# A nanobody against the helical face of an isochorismatase family protein

Target, an isochorismatase family protein from Micromonosporaceae (possibly one domain): MTAIDYDTRTEALFVSDLQRSEEPTPELIRAAVTETVDRLGERGCAALVAQEFGEHPDCAMTRMQWARHAILEAFRPE

Starting nanobody (VHH): EVQLVESGGRLVRTGGSLRLSCAASGFTSGIYYMGWFRQAPGKEREVVAAIVVSRGVTWHADFVKGRFTISRDNAKNTVYLQMNSLKPEDTAVYYCAAFEFSRSNPSSGNLYWGQGTQVTVSS

Structure prediction before any mutation:
Amino acid sequence: MTAIDYDTRTEALFVSDLQRSEEPTPELIRAAVTETVDRLGERGCAALVAQEFGEHPDCAMTRMQWARHAILEAFRPE
Amino acid sequence: EVQLVESGGRLVRTGGSLRLSCAASGFTSGIYYMGWFRQAPGKEREVVAAIVVSRGVTWHADFVKGRFTISRDNAKNTVYLQMNSLKPEDTAVYYCAAFEFSRSNPSSGNLYWGQGTQVTVSS
Repeated sequence: MTAIDYDTRTEALFVSDLQRSEEPTPELIRAAVTETVDRLGERGCAALVAQEFGEHPDCAMTRMQWARHAILEAFRPE
Repeated sequence: EVQLVESGGRLVRTGGSLRLSCAASGFTSGIYYMGWFRQAPGKEREVVAAIVVSRGVTWHADFVKGRFTISRDNAKNTVYLQMNSLKPEDTAVYYCAAFEFSRSNPSSGNLYWGQGTQVTVSS
């Protein structure tokens, strides 16, 4: 299993406007990932993640943990 | 044991160059992110540069752009900070940090810090 798509998806969700407290549906998550990658590119998403980890490490860690779990659920093979 | 060990800090003259290293050991799940931070006397710690390890994507703070470059040796779990055109304002303790995320438990992960290495840039 390649990490390329998983890491990109988690990073895109991380930098998106979606919040855990909104309990977004898998469809909303997949749409946010597509929109964010289209807007920022893979490198753009990764760069904003790196910045957030630098500036707010505890918050970034919590948000990335949420994003990693949410992507596993939203992109499960059917 | 997880360890991050910085090295390379020393006294240099304005305009000089210096290369910092951070060696990571003891990580079991793989490092997601590594970064360089600095803290000058009387100032808050600030991020200097970072790398998202899985993609090799780097980021540099605006105040060091064009002067500092983060890089990584994939075989050694070591990151470097090449510092050129050093200024007295770059005088600080430089810290390495790493984030490790669990593959088996997405809600767990840890942030680790090194002990720091002193960089002093004289006028």

The site lay mainly on helices. Nanobody Y32 and R55 met a polar edge at target E11 and T8, while V52, V57 and W59 covered target A46, A47, A50 and Q51. Nanobody Y33, F99 and F101 rested against target F53, M64 and R68, and framework residues F37 and V47 against target G54.

All structures were predicted, and every binding outcome was computed from them rather than measured. Numbering is sequential along each chain, not by an antibody scheme, and residues belong to the nanobody unless assigned to the target. Each step modified the current lead, the best design up to that point.

## CDR3 and its neighbors

Step 1 made S104→G/S107→N. S104 had no stable contact, and S107 only grazed target Q65. The pair was predicted to be harmless, without benefit. Neither new residue held a contact, which probably explains the indifference.

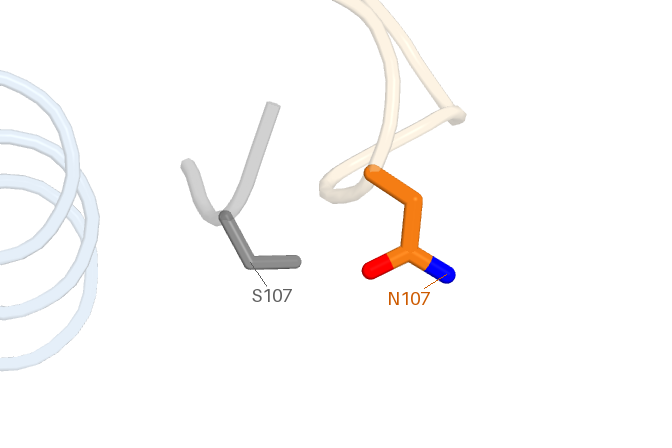
S107→N, with the old binder overlaid on the new pose, the old side chain gray and the new one orange; target residues, blue elsewhere, are too distant to appear. Throughout, dashed lines are the polar contacts of just the one model drawn; a bond that most other predictions lack is treated as absent in the text.

Step 2 combined E100→D/S107→N, where E100 had no lasting contact and S107 skimmed target Q65. It scored about level with the current lead. This time N107 formed a backbone hydrogen bond with target Q65, apparently of little value.

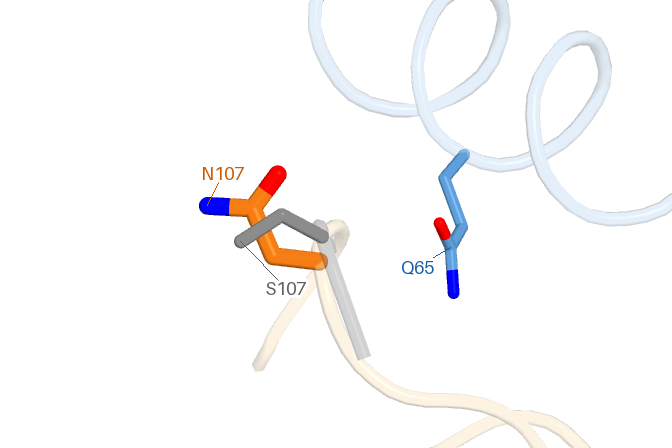
S107→N beside target Q65.

In step 3, A50→Y/F101→L replaced an alanine just reaching target A50 and a ring lying against target M64 and R68. Predicted binding was essentially unchanged. Y50 covered target A50, F53 and G54, and L101 added target M61, but Y32 lost target E11 and V49. Gains and losses may have cancelled.

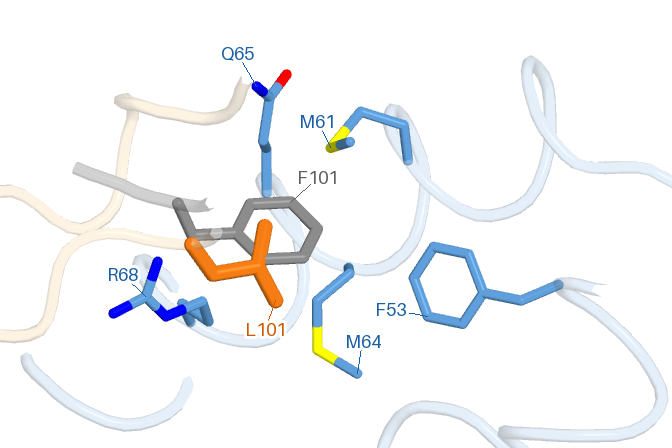
F101→L among target F53, M61, M64, Q65 and R68.

Step 4 introduced R55→N/F99→Y/N110→G. R55 had hydrogen-bonded to target T8, F99 had touched target F53, and N110 had brushed target M61. The changes were predicted to be neutral. N55 made only glancing contacts, a loss perhaps offset by Y99 extending to target M61 and M64.

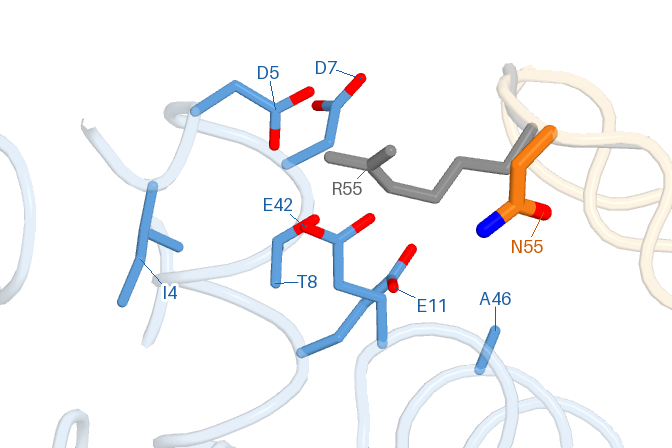
R55→N near target T8, E11, E42 and A46.

Step 5, S102→R/S108→G, altered one serine without a steady partner and another at the fringe of target Q65. It scored alongside the current lead. R102 only grazed target R68 and G108 stayed marginal, so neither appeared to add a useful interaction.

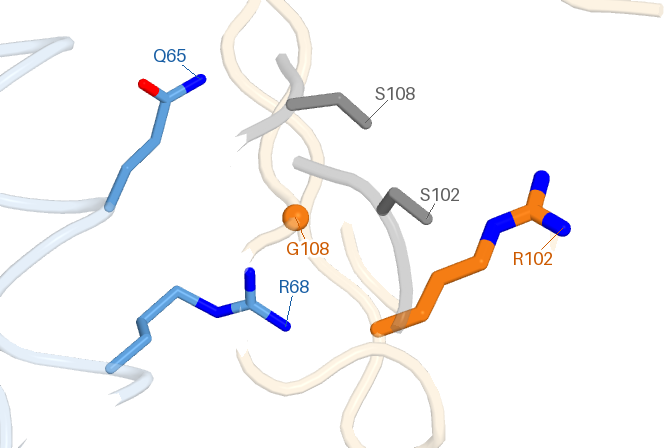
S102→R and S108→G with target Q65 and R68.

Step 6 made G109→F/L111→G, where G109 had lightly touched target Q65, and L111 target P57 and M61. The pair was predicted to be harmless but no better, and the starting design remained the current lead. F109 lay against target F53, M61, M64 and Q65; the contacts did not explain why this brought no gain.

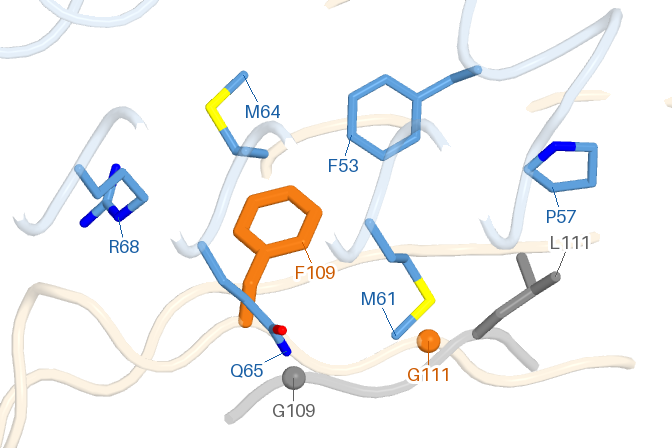
G109→F and L111→G facing target F53, P57, M61, M64 and Q65.

## CDR1, between the hydrophobic center and the acidic edge

Step 7 tested Y33→M/N105→S. Y33 had leaned on target F53, while N105 had no regular contact. The pair was predicted to improve binding and became the current lead. M33 reached target V49 and A50 as well as F53, and S105 remained free. A flexible nonpolar chain may have suited this patch better than tyrosine, although neither change was tested alone.

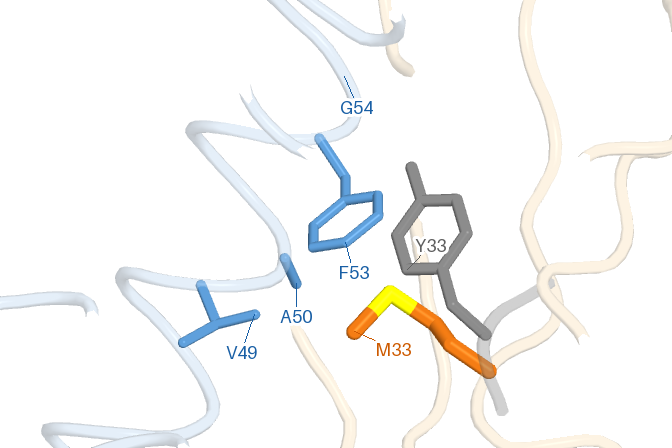
Y33→M against target V49, A50, F53 and G54.

Step 8 applied Y32→R/M33→V/N110→I. Y32 had hydrogen-bonded to target E11 and touched target V49 and M64; M33 had covered target V49, A50 and F53; N110 had grazed target M61. This design scored above the current lead and replaced it. R32 formed a salt bridge with target D7, despite lying against the like-charged target R68. V33 kept target F53, I110 stayed peripheral, V52 gained contact with target V49 and A50, and S54 with target D7. Charge pairing and resettled CDR2 packing plausibly contributed, but the three changes could not be separated.

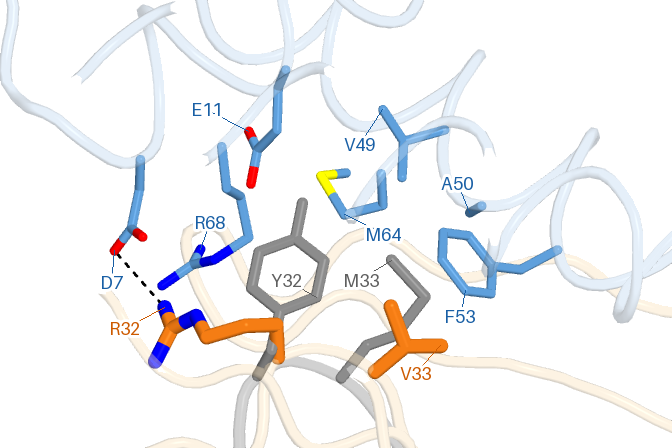
Y32→R and M33→V with target D7, E11, V49, F53 and R68.

## CDR2 and the CDR3 contacts around target R68

Step 9 made S54→H/R55→Y/F101→W. In the current lead, S54 touched target D7 and hydrogen-bonded to target E11, R55 formed salt bridges with target D5 and E42, and F101 sat among target F53, M61, M64, Q65 and R68. The changes were predicted to impair binding severely. H54 kept the hydrogen bond, but Y55 lost both salt bridges and W101 lost target Q65. Removing a positive charge from the acidic edge was one likely cause.

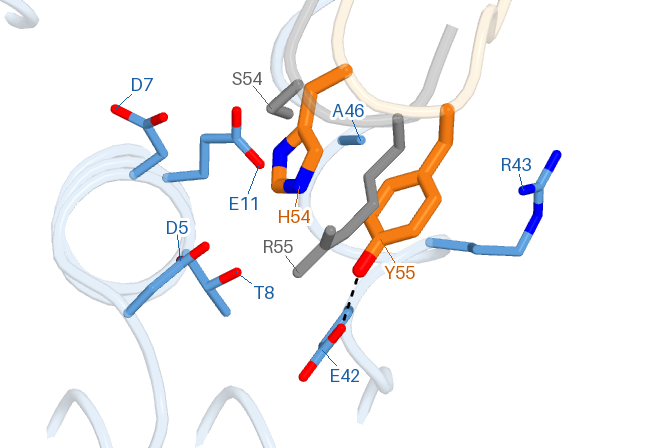
R55→Y and S54→H near target D5, D7, T8, E11 and E42.

Step 10, R55→H/S108→T, exchanged the same bridging arginine and a serine skimming target Q65. It scored below the current lead. H55 hydrogen-bonded to target E42 but formed no salt bridges, while T108 remained marginal. Arginine's reach and charge seemed to matter now that it paired with target D5 and E42, which it had not done before step 4.

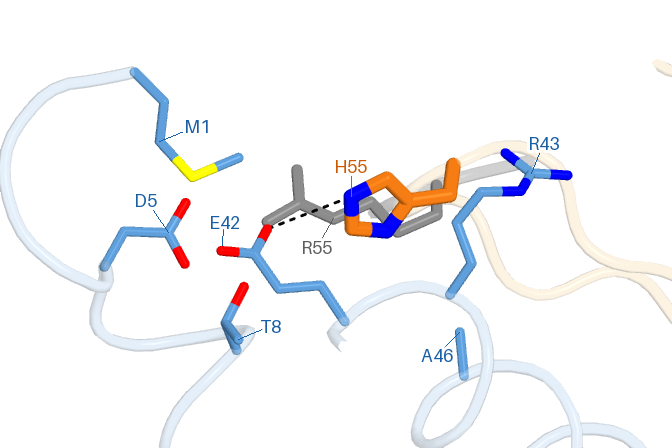
R55→H with target D5, T8, E42, R43 and A46.

In step 11, V57→A/F101→W altered the valine on target A46 and A47 and the ring spanning target F53, M61, M64, Q65 and R68. The pair was predicted to diminish binding. Both positions kept their partners, so the contacts offered no clear explanation.

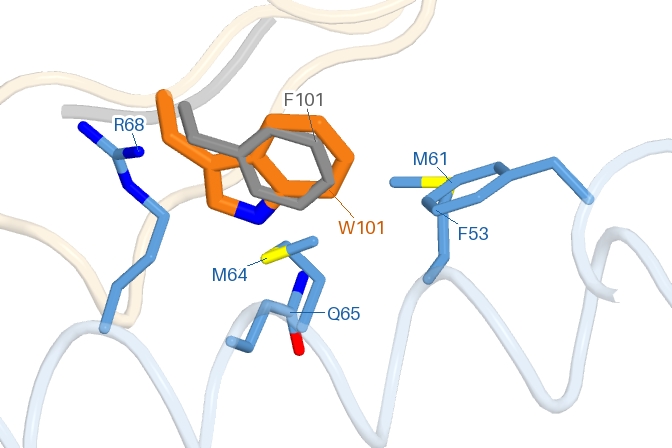
F101→W among target F53, M61, M64, Q65 and R68.

Step 12 introduced S102→D/R103→S. S102 had brushed target R68, and R103 had rested on target Y6. The design scored far below the current lead. D102 made a backbone hydrogen bond with target R68, while S103 left target Y6. That loss, or the shift toward negative charge, may have contributed, though the contacts poorly explained so large a drop.

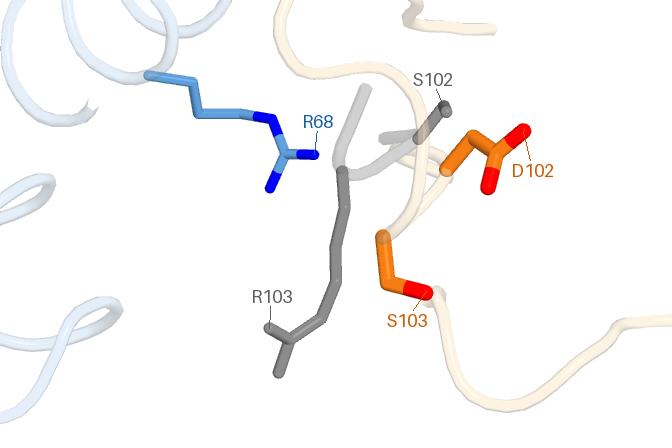
R103→S and S102→D near target R68, with the old binder overlaid on the new pose.

Step 13, R32→H/F101→I, replaced the salt-bridge partner of target D7 and the ring nestled by target F53, M61 and M64. It was predicted to be very harmful. H32 hydrogen-bonded to target E11 instead, I101 retained only target R68, and V52 slipped off target V49 and A50. Losing a charge pair and broad hydrophobic packing together probably accounted for the result.

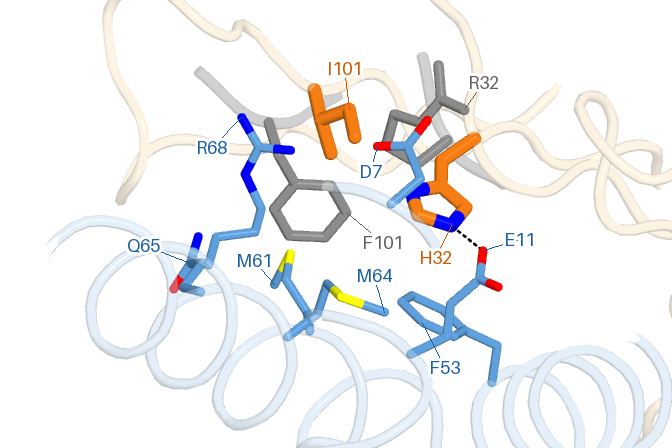
F101→I and R32→H with target D7, E11, F53, M61, M64 and R68.

## CDR2 against the alanine-rich helix

Step 14 made A50→V/R103→S. Nanobody A50 had scarcely reached target A50, and R103 had touched target Y6. The pair was predicted to boost binding and was carried forward. V50 fitted against target A50, F53 and G54, while S103 grazed target L72. Valine may have filled a small gap; the bulkier tyrosine had reached the same residues without benefit in step 3, in a different background. The result also cast suspicion on D102 in step 12, since both steps shared S103.

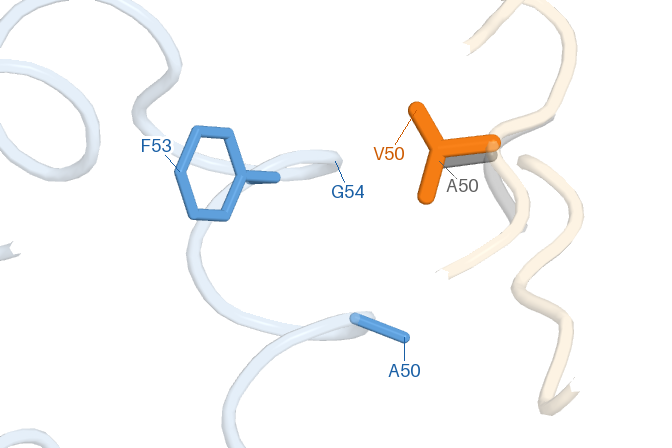
Nanobody A50→V facing target A50, F53 and G54.

Step 15 tested V52→L/S105→N. V52 had lain against target V49 and A50, and S105 had no steady partner. The design scored below the current lead. L52 added target A46 and N105 stayed free, but S54 lost target D7 and R32 shifted from target R68 toward target E11. The longer leucine may have displaced its neighbors.

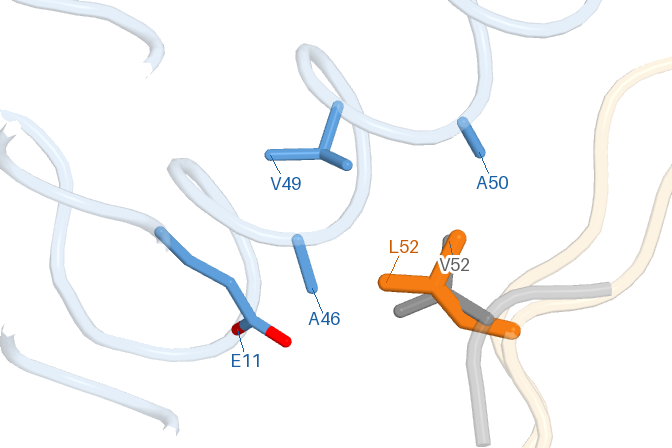
V52→L beside target E11, A46, V49 and A50.

Step 16, V57→Y/S108→R, changed the valine covering target A46 and A47 and the serine bordering target Q65. It was predicted to impair binding greatly. Y57 hydrogen-bonded to target R43, but R55 lost its backbone hydrogen bond to that residue and V50 lost target A50. R108 remained peripheral. The large ring may have pushed CDR2 off its seat, although an effect of the added charge could not be excluded.

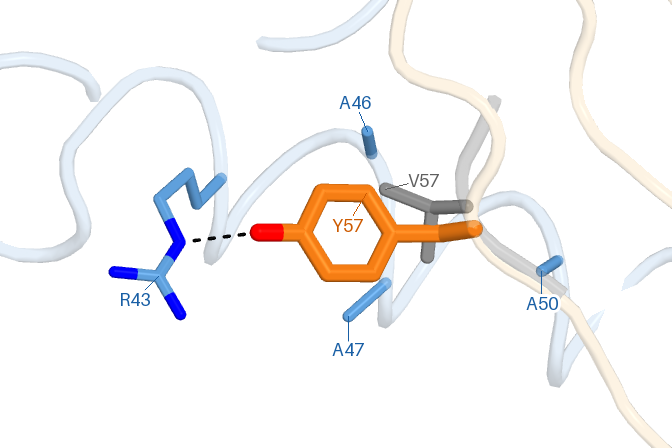
V57→Y against target R43, A46, A47 and A50.

## The assembled interface

The best design came from step 14. It carried Y32→R/Y33→V/A50→V/R103→S/N105→S/N110→I, scored far above the start and had a confidently predicted interface.

Final nanobody: EVQLVESGGRLVRTGGSLRLSCAASGFTSGIRVMGWFRQAPGKEREVVAVIVVSRGVTWHADFVKGRFTISRDNAKNTVYLQMNSLKPEDTAVYYCAAFEFSSSSPSSGILYWGQGTQVTVSS

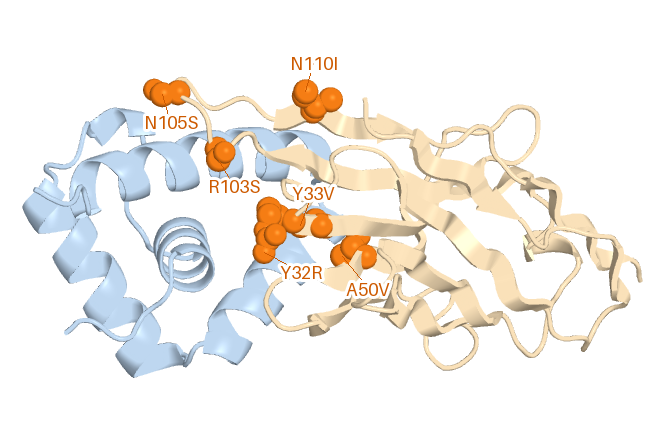
The final complex, with the target pale blue, the nanobody pale orange and side chains differing from the start as orange spheres.

The predictions favored a nonpolar center bordered by charge pairs, although every change was judged in combination. Compact valines at 33, 50, 52 and 57 suited the target helix from A46 to G54. Aromatic W59, F99 and F101 extended that surface, with F101 spanning target F53, M61, M64, Q65 and R68. At the acidic edge, the favored arrangement placed R32 against target D7, R55 against target D5 and E42, and a small hydrogen-bonding S54 at target E11.

Once this interface had formed, the predictions disfavored designs that removed either arginine, enlarged V52, replaced V57 with alanine or tyrosine, exchanged F101 for tryptophan or isoleucine, or placed aspartate at 102. Changes confined to the CDR3 fringe brought no gain, and added contacts appeared useful only when the side chain fitted the available space.